# A nanobody for a bacterial glutathione S-transferase domain protein

How do you grip a surface made largely of loops? This site mixes prolines and glycines with charged arginines and exposed backbone, so a binder has to cover the greasy parts without stranding the polar ones. Our target is a bacterial glutathione S-transferase N-terminal domain-containing protein, and our binder is a nanobody. Every structure and binding effect you will meet comes from computation rather than measurement.

The target: MKLIGTYFSPFARRVGVALNVLDIGFEHDPLNGYTEAARADLLNPVGKVPVLELDDGTRLIDSGAILDFLDERVGPERALAPRFGAPRQAMLQLAAIATTIYEKTTARYAEEHRADNGTQADLIDRYRTQTLNGFTALDEVVRSGGPIRSTALNLATITAVVAYDYAQATHPDLDLGSHARALSAVAASVADHPAFARTRP

The starting nanobody: EVQLLESGGGLVQPGGSLRLSCAASGRAISYLVMAWFRQAPGKERELVSEIGTDGSTAYADSVKGRFTISRDNSKNTLYLQMNSLKPEDTAVYYCNALDWSPTTDDTYWGQGTLVTVSS

Predicted structure:
């Protein structure tokens, strides 16, 4: 398997961490979809990154769809999310909060780095609010004894830590070490875990 | 239904030791992610230590090297050995279990045991 996408992207890093947790061997091509758009456009109809290229040449896109494929492939005992029912629904909702966080932090980053002077302050404020509220919710999950745990590398833990690390790197003004102390401790506990360390941007 | 009962709290002088126990019933703890949390007066509840189903452990930075989490599957009991206790360790300590059950709320709490570290 080959994972195509820079680990600076939380979308690509999430897949890299998942592959490592599942003990699936892969090659990494750190393609930057922003600066190498022509190559990304040749990989799939919408030029999307990350791409997981299978050994038969099949190319999968969208980090969520890729992780769902990996869970089906490894089977329910090894999967990152429960197979069905209310536990699966709950896990997917926690992951959705975490993916929304890095969707908003990447949108904020892009807005702040526009080539023109058209940065929209109302959008920045909205993205910042959504990011902080999302991290508050994930922090409460840790404090309430939920499934985001440094000793449980499930779909929610992986996605939350990747979202946390991205936000810390791109928006240190959020002060997440103080704002989301319990989640910060989870991220710190797994930082040297091989699955996360091998995917550092 | 998992039930958790903590014991072993009490008053101890700084530098002393205590061992907390959490007796579990309703499910074998080998299938649970087990943890100790604590809440000091006026503070938010915080994770102290956890042990995964694979036996992996994690500790809050404030307790590393002083506290040891362990379990005895034959007694269905989780332990926290607390050494070199400091006044800032004063809190109610809660046992917590995360269950993979597909049907309901999959986290369980004990009622807590008070640890007071005071000269």
């Amino acid at each position: 398997m080959k994972l195509i996408g820079t680990y600076f992207s939380p979308f690509a890093r999430r897949v890299g961490v998942a592959l490592n947790v599942l003990d699936i061997g892969f090659e990494h091509d750190p393609l930057n979809g922003y600066t190498e758009a022509a190559r990304a456009d040749l990989l799939n109809p919408v030029g999307k990154v990350p791409v997981l290229e299978l050994d038969d040449g099949t190319r999968l896109i969208d980090s969520g769809a890729i992780l769902d494929f990996l869970d089906e492939r490894v089977g329910p005992e090894r999967a990152l999310a429960p197979r069905f029912g209310a536990p699966r629904q709950a896990m997917l909702q926690l992951a959705a909060i975490a993916t929304t966080i890095y969707e908003k932090t990447t949108a904020r980053y892009a807005e702040e780095h526009r080539a023109d002077n058209g940065t929209q302050a109302d959008l920045i404020d909205r993205y910042r609010t959504q990011t902080l509220n999302g991290f508050t919710a994930l922090d409460e999950v840790v404090r309430s004894g939920g499934p985001i745990r440094s000793t449980a590398l499930n779909l929610a833990t992986i996605t939350a830590v990747v979202a946390y690390d991205y936000a810390q790197a791109t928006h240190p003004d959020l002060d997440l070490g103080s704002h989301a102390r319990a989640l910060s401790a989870v991220a710190a506990s797994v930082a040297d875990h091989p699955a996360f360390a091998r995917t550092r941007p | 239904e998992v039930q958790l009962l903590e014991s072993g709290g009490g008053l101890v002088q700084p530098g002393g030791s205590l061992r907390l126990s959490c007796a579990a019933s309703g499910r074998a703890i080998s299938y649970l992610v087990m943890a100790w949390f604590r809440q000091a007066p006026g503070k938010e509840r915080e994770l102290v230590s956890e042990i995964g189903t694979d036996g992996s452990t994690a500790y809050a930075d404030s307790v590393k090297g002083r506290f040891t989490i362990s379990r005895d599957n034959s007694k269905n009991t989780l332990y926290l050995q607390m050494n070199s206790l400091k006044p800032e360790d004063t809190a109610v300590y809660y046992c917590n279990a995360l269950d993979w059950s597909p049907t309901t709320d999959d986290t369980y709490w004990g009622q807590g045991t008070l640890v007071t570290v005071s000269s």

Numbering runs sequentially along each chain, with no antibody scheme. At the outset, the binder's framework residues Phe37, Glu44 and Trp109 meet the target's Arg143 to Gly145, while CDR2 and CDR3 reach along to Thr151. Each step swaps binder residues in the incumbent, our best design so far.

## Asn96→Tyr

We begin in CDR3, where Asn96 hydrogen-bonds to the target's Arg149. With tyrosine here, predicted affinity is severely compromised, and the nanobody has no reliable placement. Tyrosine can hydrogen-bond too, but its long ring probably puts the hydroxyl in the wrong spot. We keep asparagine.

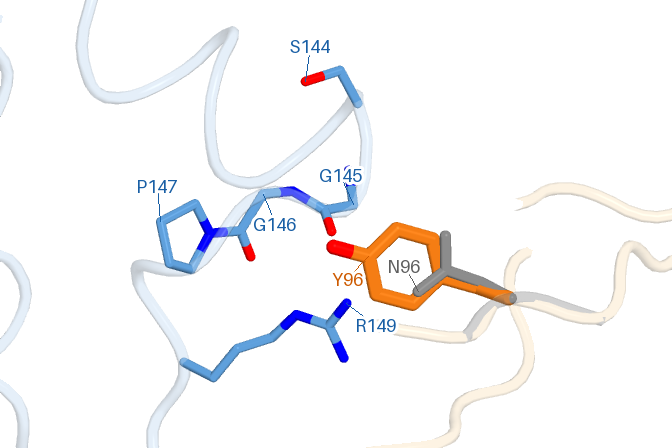
Asn96→Tyr laid onto the earlier pose near the target's Gly145 and Arg149, with the old side chain gray, the new one orange and target residues blue. In every panel, a dashed line is a polar contact in that particular model; the text goes by what most predictions agree on, which may be fewer bonds.

## Asn96→Pro

Take the same asparagine, with its bond to Arg149, and try proline. In this model, the binder appears far worse at binding, and its position is again uncertain. Proline's side chain cannot hydrogen-bond, and it constrains the backbone. The two swaps together suggest a need for a compact polar group, so the incumbent stands.

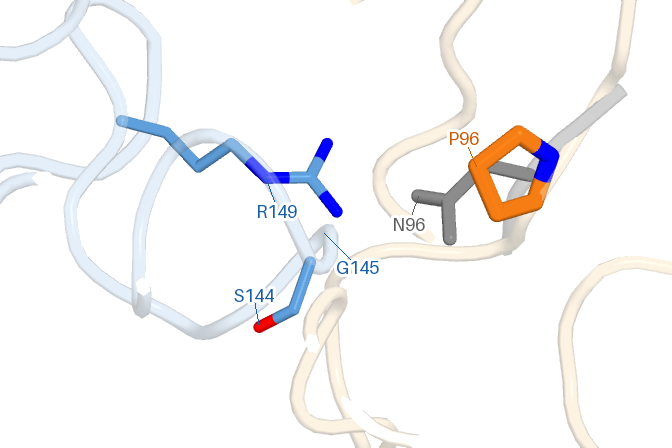
Asn96→Pro laid onto the earlier pose beside the target's Ser144, Gly145 and Arg149.

## Glu50→Met

In CDR2, Glu50 lies against the target's Arg149 and Thr151, hydrogen-bonding to both the side chain and the backbone of that threonine. Methionine seems to hurt predicted binding badly, leaving no trustworthy complex. It has similar reach but no carboxylate, which likely leaves those hydrogen-bond donors without a partner. Glutamate stays.

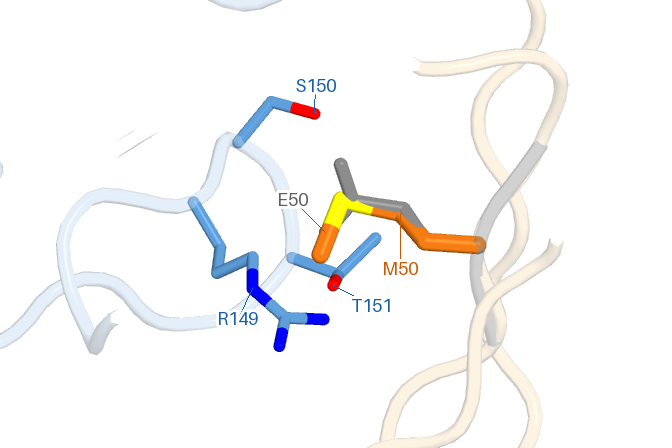
Glu50→Met laid onto the earlier pose by the target's Arg149, Ser150 and Thr151.

## Pro102→Ala

Pro102, in CDR3, has no consistent contact with the target. With alanine, predicted affinity improves, and we have a new incumbent. Ala102 only grazes the target's Phe84 and Pro87, which hardly explains the gain. Perhaps the freer backbone lets this version of the loop settle more comfortably.

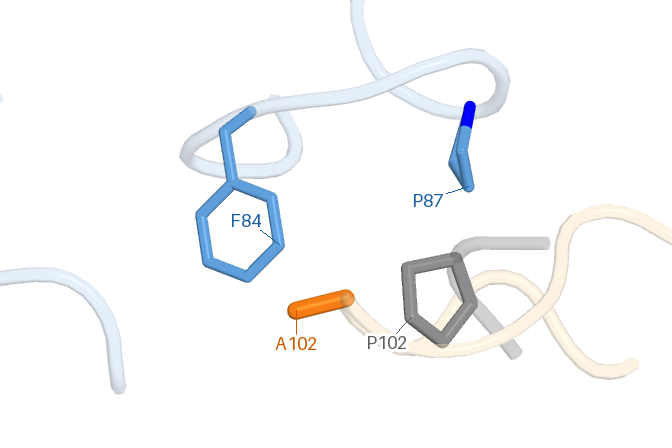
Pro102→Ala near the target's Phe84 and Pro87.

## Thr104→Tyr

Two residues along, Thr104 just brushes the target's Pro87. Tyrosine appears to leave the modelled binder worse at binding, so we retain threonine. Yet the ring does find company, resting against the target's Leu94 and Pro147. Making room for it may disturb the rest of the loop: a new contact need not be a net gain.

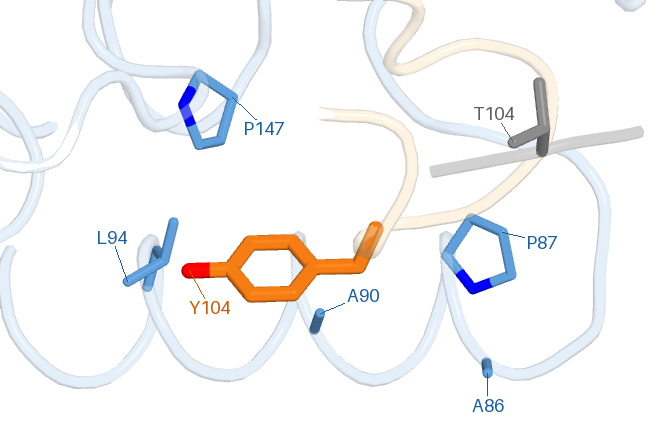
Thr104→Tyr near the target's Pro87, Leu94 and Pro147, with the old binder laid onto the new pose.

## Val33→Phe/Asp105→Leu/Thr107→Val

Now three swaps at once. Val33, in CDR1, skims the target's Arg149, Thr151 and Ala152. In CDR3, Asp105 sits against the target's Pro87, and Thr107 hydrogen-bonds to the backbone of its Gly145. The trio seems to help predicted binding greatly and becomes the incumbent.

Phe33 covers Thr151 and Ala152, while its backbone hydrogen-bonds to Arg149. Leu105 nestles among the target's Pro87, Ala90, Met91 and Pro147, a greasy patch that plausibly suits it better than a charge. Val107 gives up the hydrogen bond but still leans on Gly145. Elsewhere, the binder's Glu50 gains contact with the target's Ser150, including a backbone hydrogen bond, and its Glu46 forms a salt bridge with the target's Arg181. We cannot divide the credit among the three swaps.

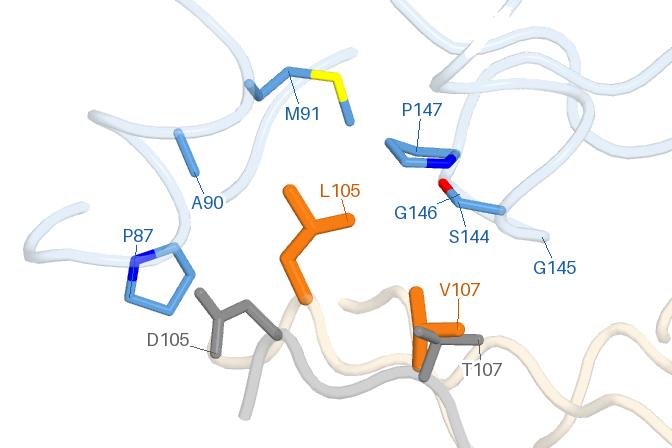
Asp105→Leu and Thr107→Val with the target's Pro87, Ala90, Met91, Gly145 and Pro147.

## Leu98→Gln

Leu98, in CDR3, rests against the target's Pro147 and Arg149. With glutamine, predicted affinity falls steeply and no dependable binding arrangement emerges. A proline ring and an arginine's hydrocarbon stem both offer nonpolar surface, probably a poor setting for an amide. Leucine remains.

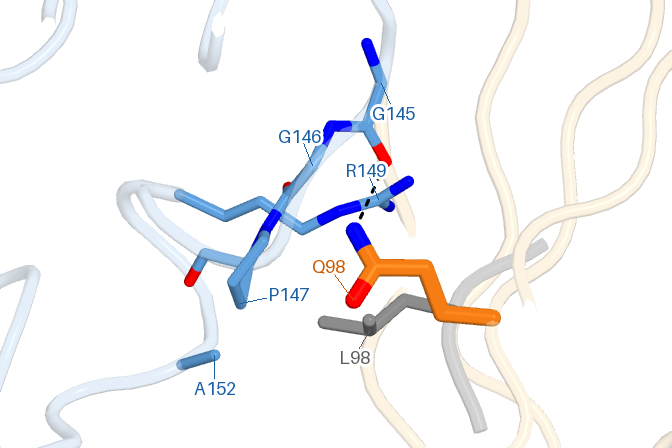
Leu98→Gln beside the target's Pro147, Arg149 and Ala152.

## Glu50→Asn/Asn96→Thr/Leu98→Tyr

Here Glu50 is hydrogen-bonded to the target's Ser150 and Thr151, Asn96 is bonded to its Arg149, and Leu98 lies on its Pro147 and Arg149. Changing all three appears to leave the modelled binder far worse at binding, with no convincing placement. The new residues can all hydrogen-bond, but their reach and shape differ, which may be the trouble. We cannot single one out, and we adopt none.

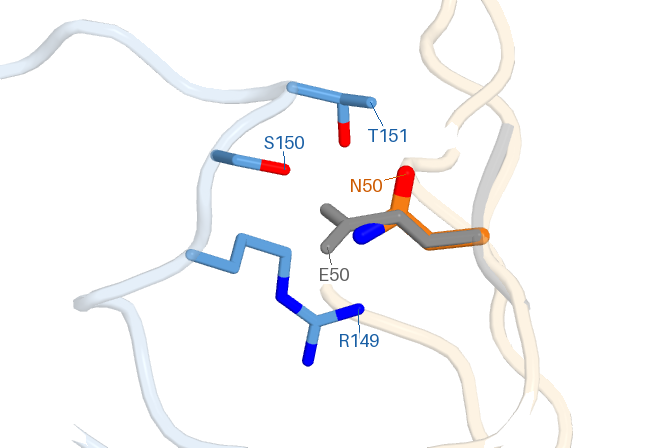
Glu50→Asn laid onto the earlier pose by the target's Arg149, Ser150 and Thr151.

## Ile29→Val

Ile29, in CDR1, makes no lasting contact with the target. The swap to valine seems roughly neutral for predicted binding. Valine also stays clear, so losing one carbon presumably matters little. The incumbent keeps isoleucine.

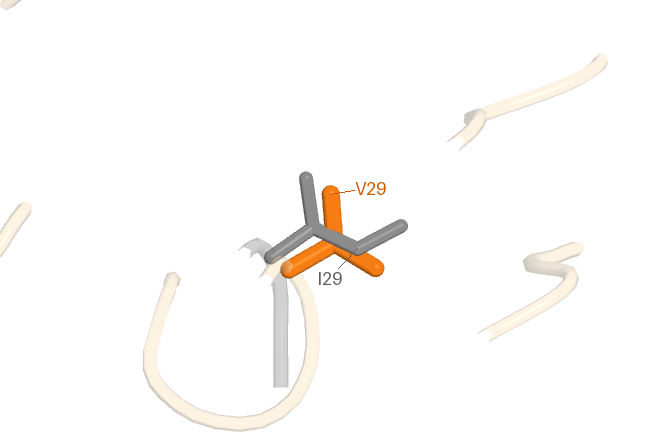
Ile29→Val, with no target residue close enough to draw.

## Ala102→Pro

Back to position 102, whose surroundings have changed. In the incumbent, alanine lies against the target's Pro76 and shares a backbone-to-backbone hydrogen bond with its Arg83. Restoring proline improves predicted affinity, and this design takes over.

Pro102 preserves both contacts and adds the target's Glu77. The binder's Trp100 gains contact with the target's Leu153, while the Glu46 salt bridge to Arg181 disappears. Why the reversal? The triple swap has apparently repositioned the loop, and proline may now stiffen a useful shape. A residue's value depends on its neighbors.

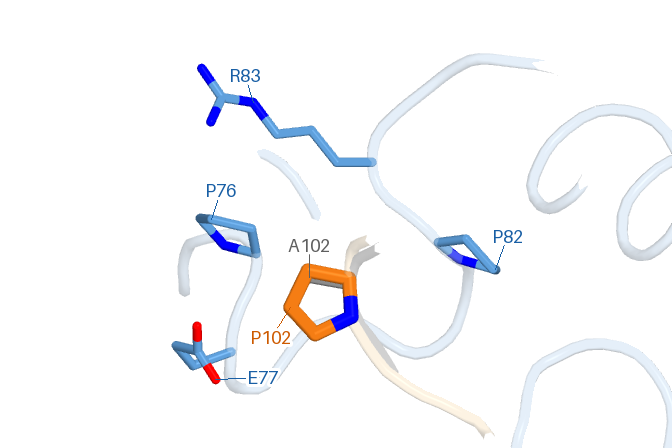
Ala102→Pro with the target's Pro76, Glu77, Pro82 and Arg83.

## Phe33→Leu

Phe33 covers the target's Thr151 and Ala152 and bonds through its backbone to Arg149. In this model, leucine appears to weaken binding. It touches only Thr151, and the binder's Trp100 loses the target's Leu153. Being greasy is apparently insufficient: the broad ring may hold the neighboring contacts in place. We stay with phenylalanine.

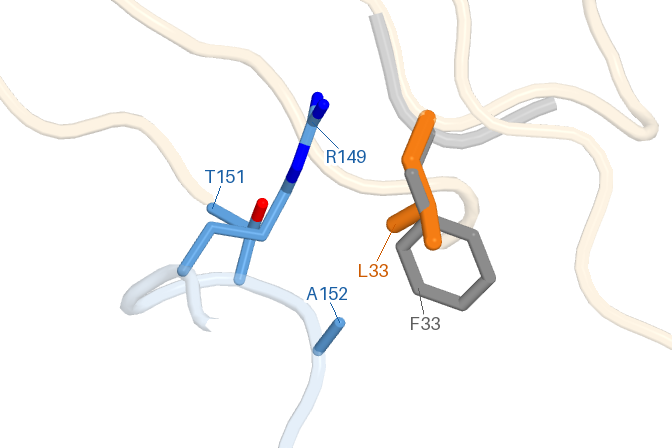
Phe33→Leu beside the target's Arg149, Thr151 and Ala152.

## Ser56→Tyr/Asn96→Phe/Leu105→Gln

Ser56, in CDR2, grazes the target's Thr151. Asn96 holds the target's Arg149, and Leu105 fills the patch around its Met91. This combination seems to hurt predicted binding severely, and the complex cannot be placed with confidence. Removing a hydrogen-bonding group and putting an amide on greasy surface are both plausible causes, though neither is isolated. The incumbent stands.

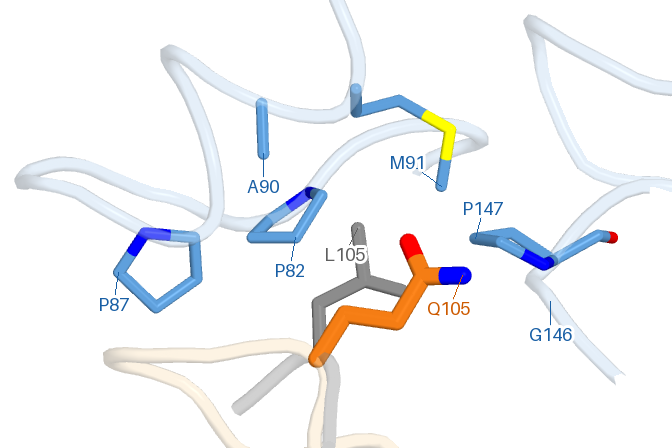
Leu105→Gln laid onto the earlier pose among the target's Pro87, Ala90, Met91 and Pro147.

## Phe33→Tyr/Gly52→Gln/Pro102→Phe

Phe33 lies over the target's Thr151 and Ala152, and Gly52, in CDR2, brushes the same threonine. Pro102 meets the target's Pro76, Glu77 and Arg83. With these swaps, predicted affinity is heavily compromised and the binder finds no reliable position. Each adds bulk, so crowding is a reasonable guess, but we cannot say where. None carries forward.

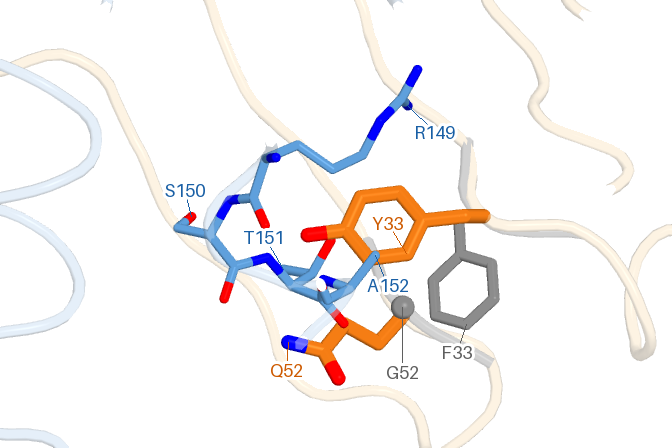
Phe33→Tyr and Gly52→Gln laid onto the earlier pose along the target's Arg149 to Ala152.

## Pro102→Ile

Now change Pro102 alone, with its contacts to the target's Pro76 and Glu77 and its backbone bond to Arg83. Isoleucine appears to leave the modelled binder far worse at binding. Yet all those contacts survive, so they do not explain the loss. A bulky, branched side chain may strain a turn that accommodates proline or alanine. Proline stays.

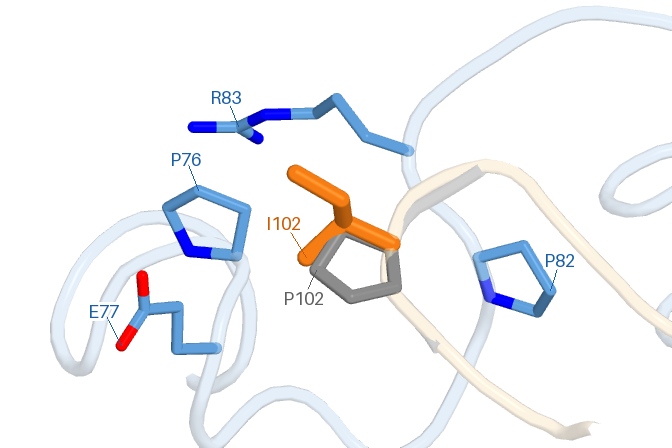
Pro102→Ile with the target's Pro76, Glu77, Pro82 and Arg83.

## Thr57→Leu

Thr57, in CDR2, has only a glancing contact with the target's Thr151. Leucine seems to make little difference to predicted binding. Its contact is just as faint, suggesting that this position is too peripheral to exploit a greasier side chain. We keep threonine.

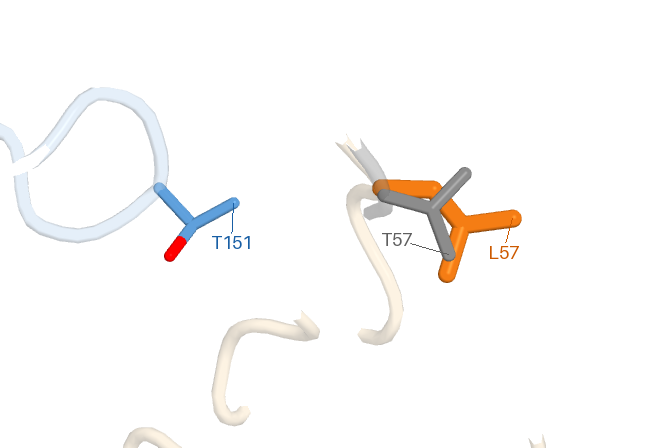
Thr57→Leu near the target's Thr151.

## Leu105→Val

Leu105 reaches the target's Pro87, Ala90, Met91 and Pro147. With valine, predicted affinity declines. The shorter side chain keeps both prolines but loses Ala90 and Met91, and the binder's Trp100 again parts from the target's Leu153. The patch seems to need leucine's reach as well as its greasiness, so the incumbent holds.

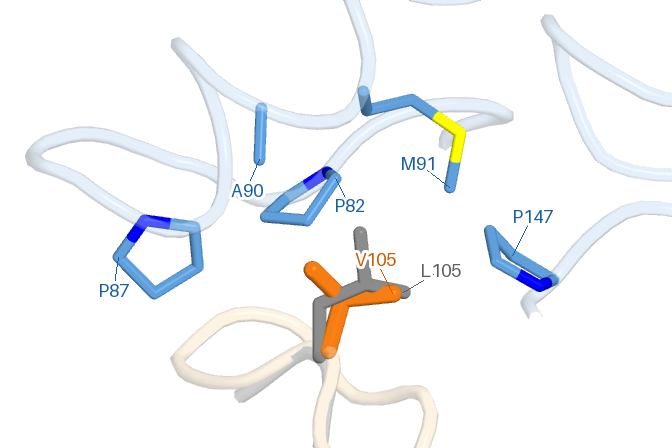
Leu105→Val among the target's Pro87, Ala90, Met91 and Pro147.

## What this target wants from a binder

The best design carries Val33→Phe/Asp105→Leu/Thr107→Val, with position 102 back at proline. It is predicted to bind far better than the start, with a confidently modelled interface.

Its sequence: EVQLLESGGGLVQPGGSLRLSCAASGRAISYLFMAWFRQAPGKERELVSEIGTDGSTAYADSVKGRFTISRDNSKNTLYLQMNSLKPEDTAVYYCNALDWSPTTLDVYWGQGTLVTVSS

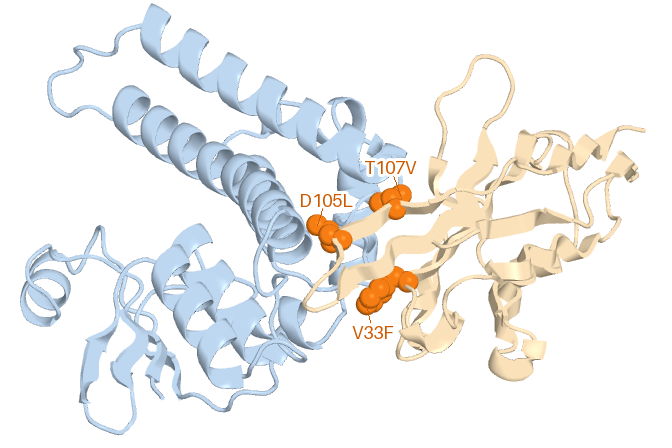
The final complex, with the target pale blue, the binder pale orange and side chains that differ from the start as orange spheres.

The predictions favor precise polar partners for the target's Arg149 to Thr151: the binder's Asn96 for Arg149, and its Glu50 for Ser150 and Thr151. Around these, they favor fitted nonpolar side chains: Phe33 over the target's Thr151 and Ala152, Leu98 against its Pro147 and Arg149, and Leu105 reaching its Ala90 and Met91. With those in place, proline is preferred at binder position 102, beside the target's Pro76 and Glu77.

The binder's Trp100 spans the target's Leu80, Pro82, Met91 and Ala152 to Asn154. Its Phe37, Val107 and Trp109 line Arg143 to Gly145, and its Glu44 makes a salt bridge with Arg143. None of these five is tested alone, so their individual worth is unknown.

As for what to avoid, the predictions argue against disturbing the binder's Glu50 or Asn96, making position 98 polar, shrinking 33 or 105, and adding bulk at 102 or 104. The peripheral positions 29 and 57 tolerate the swaps tried, but offer no predicted gain.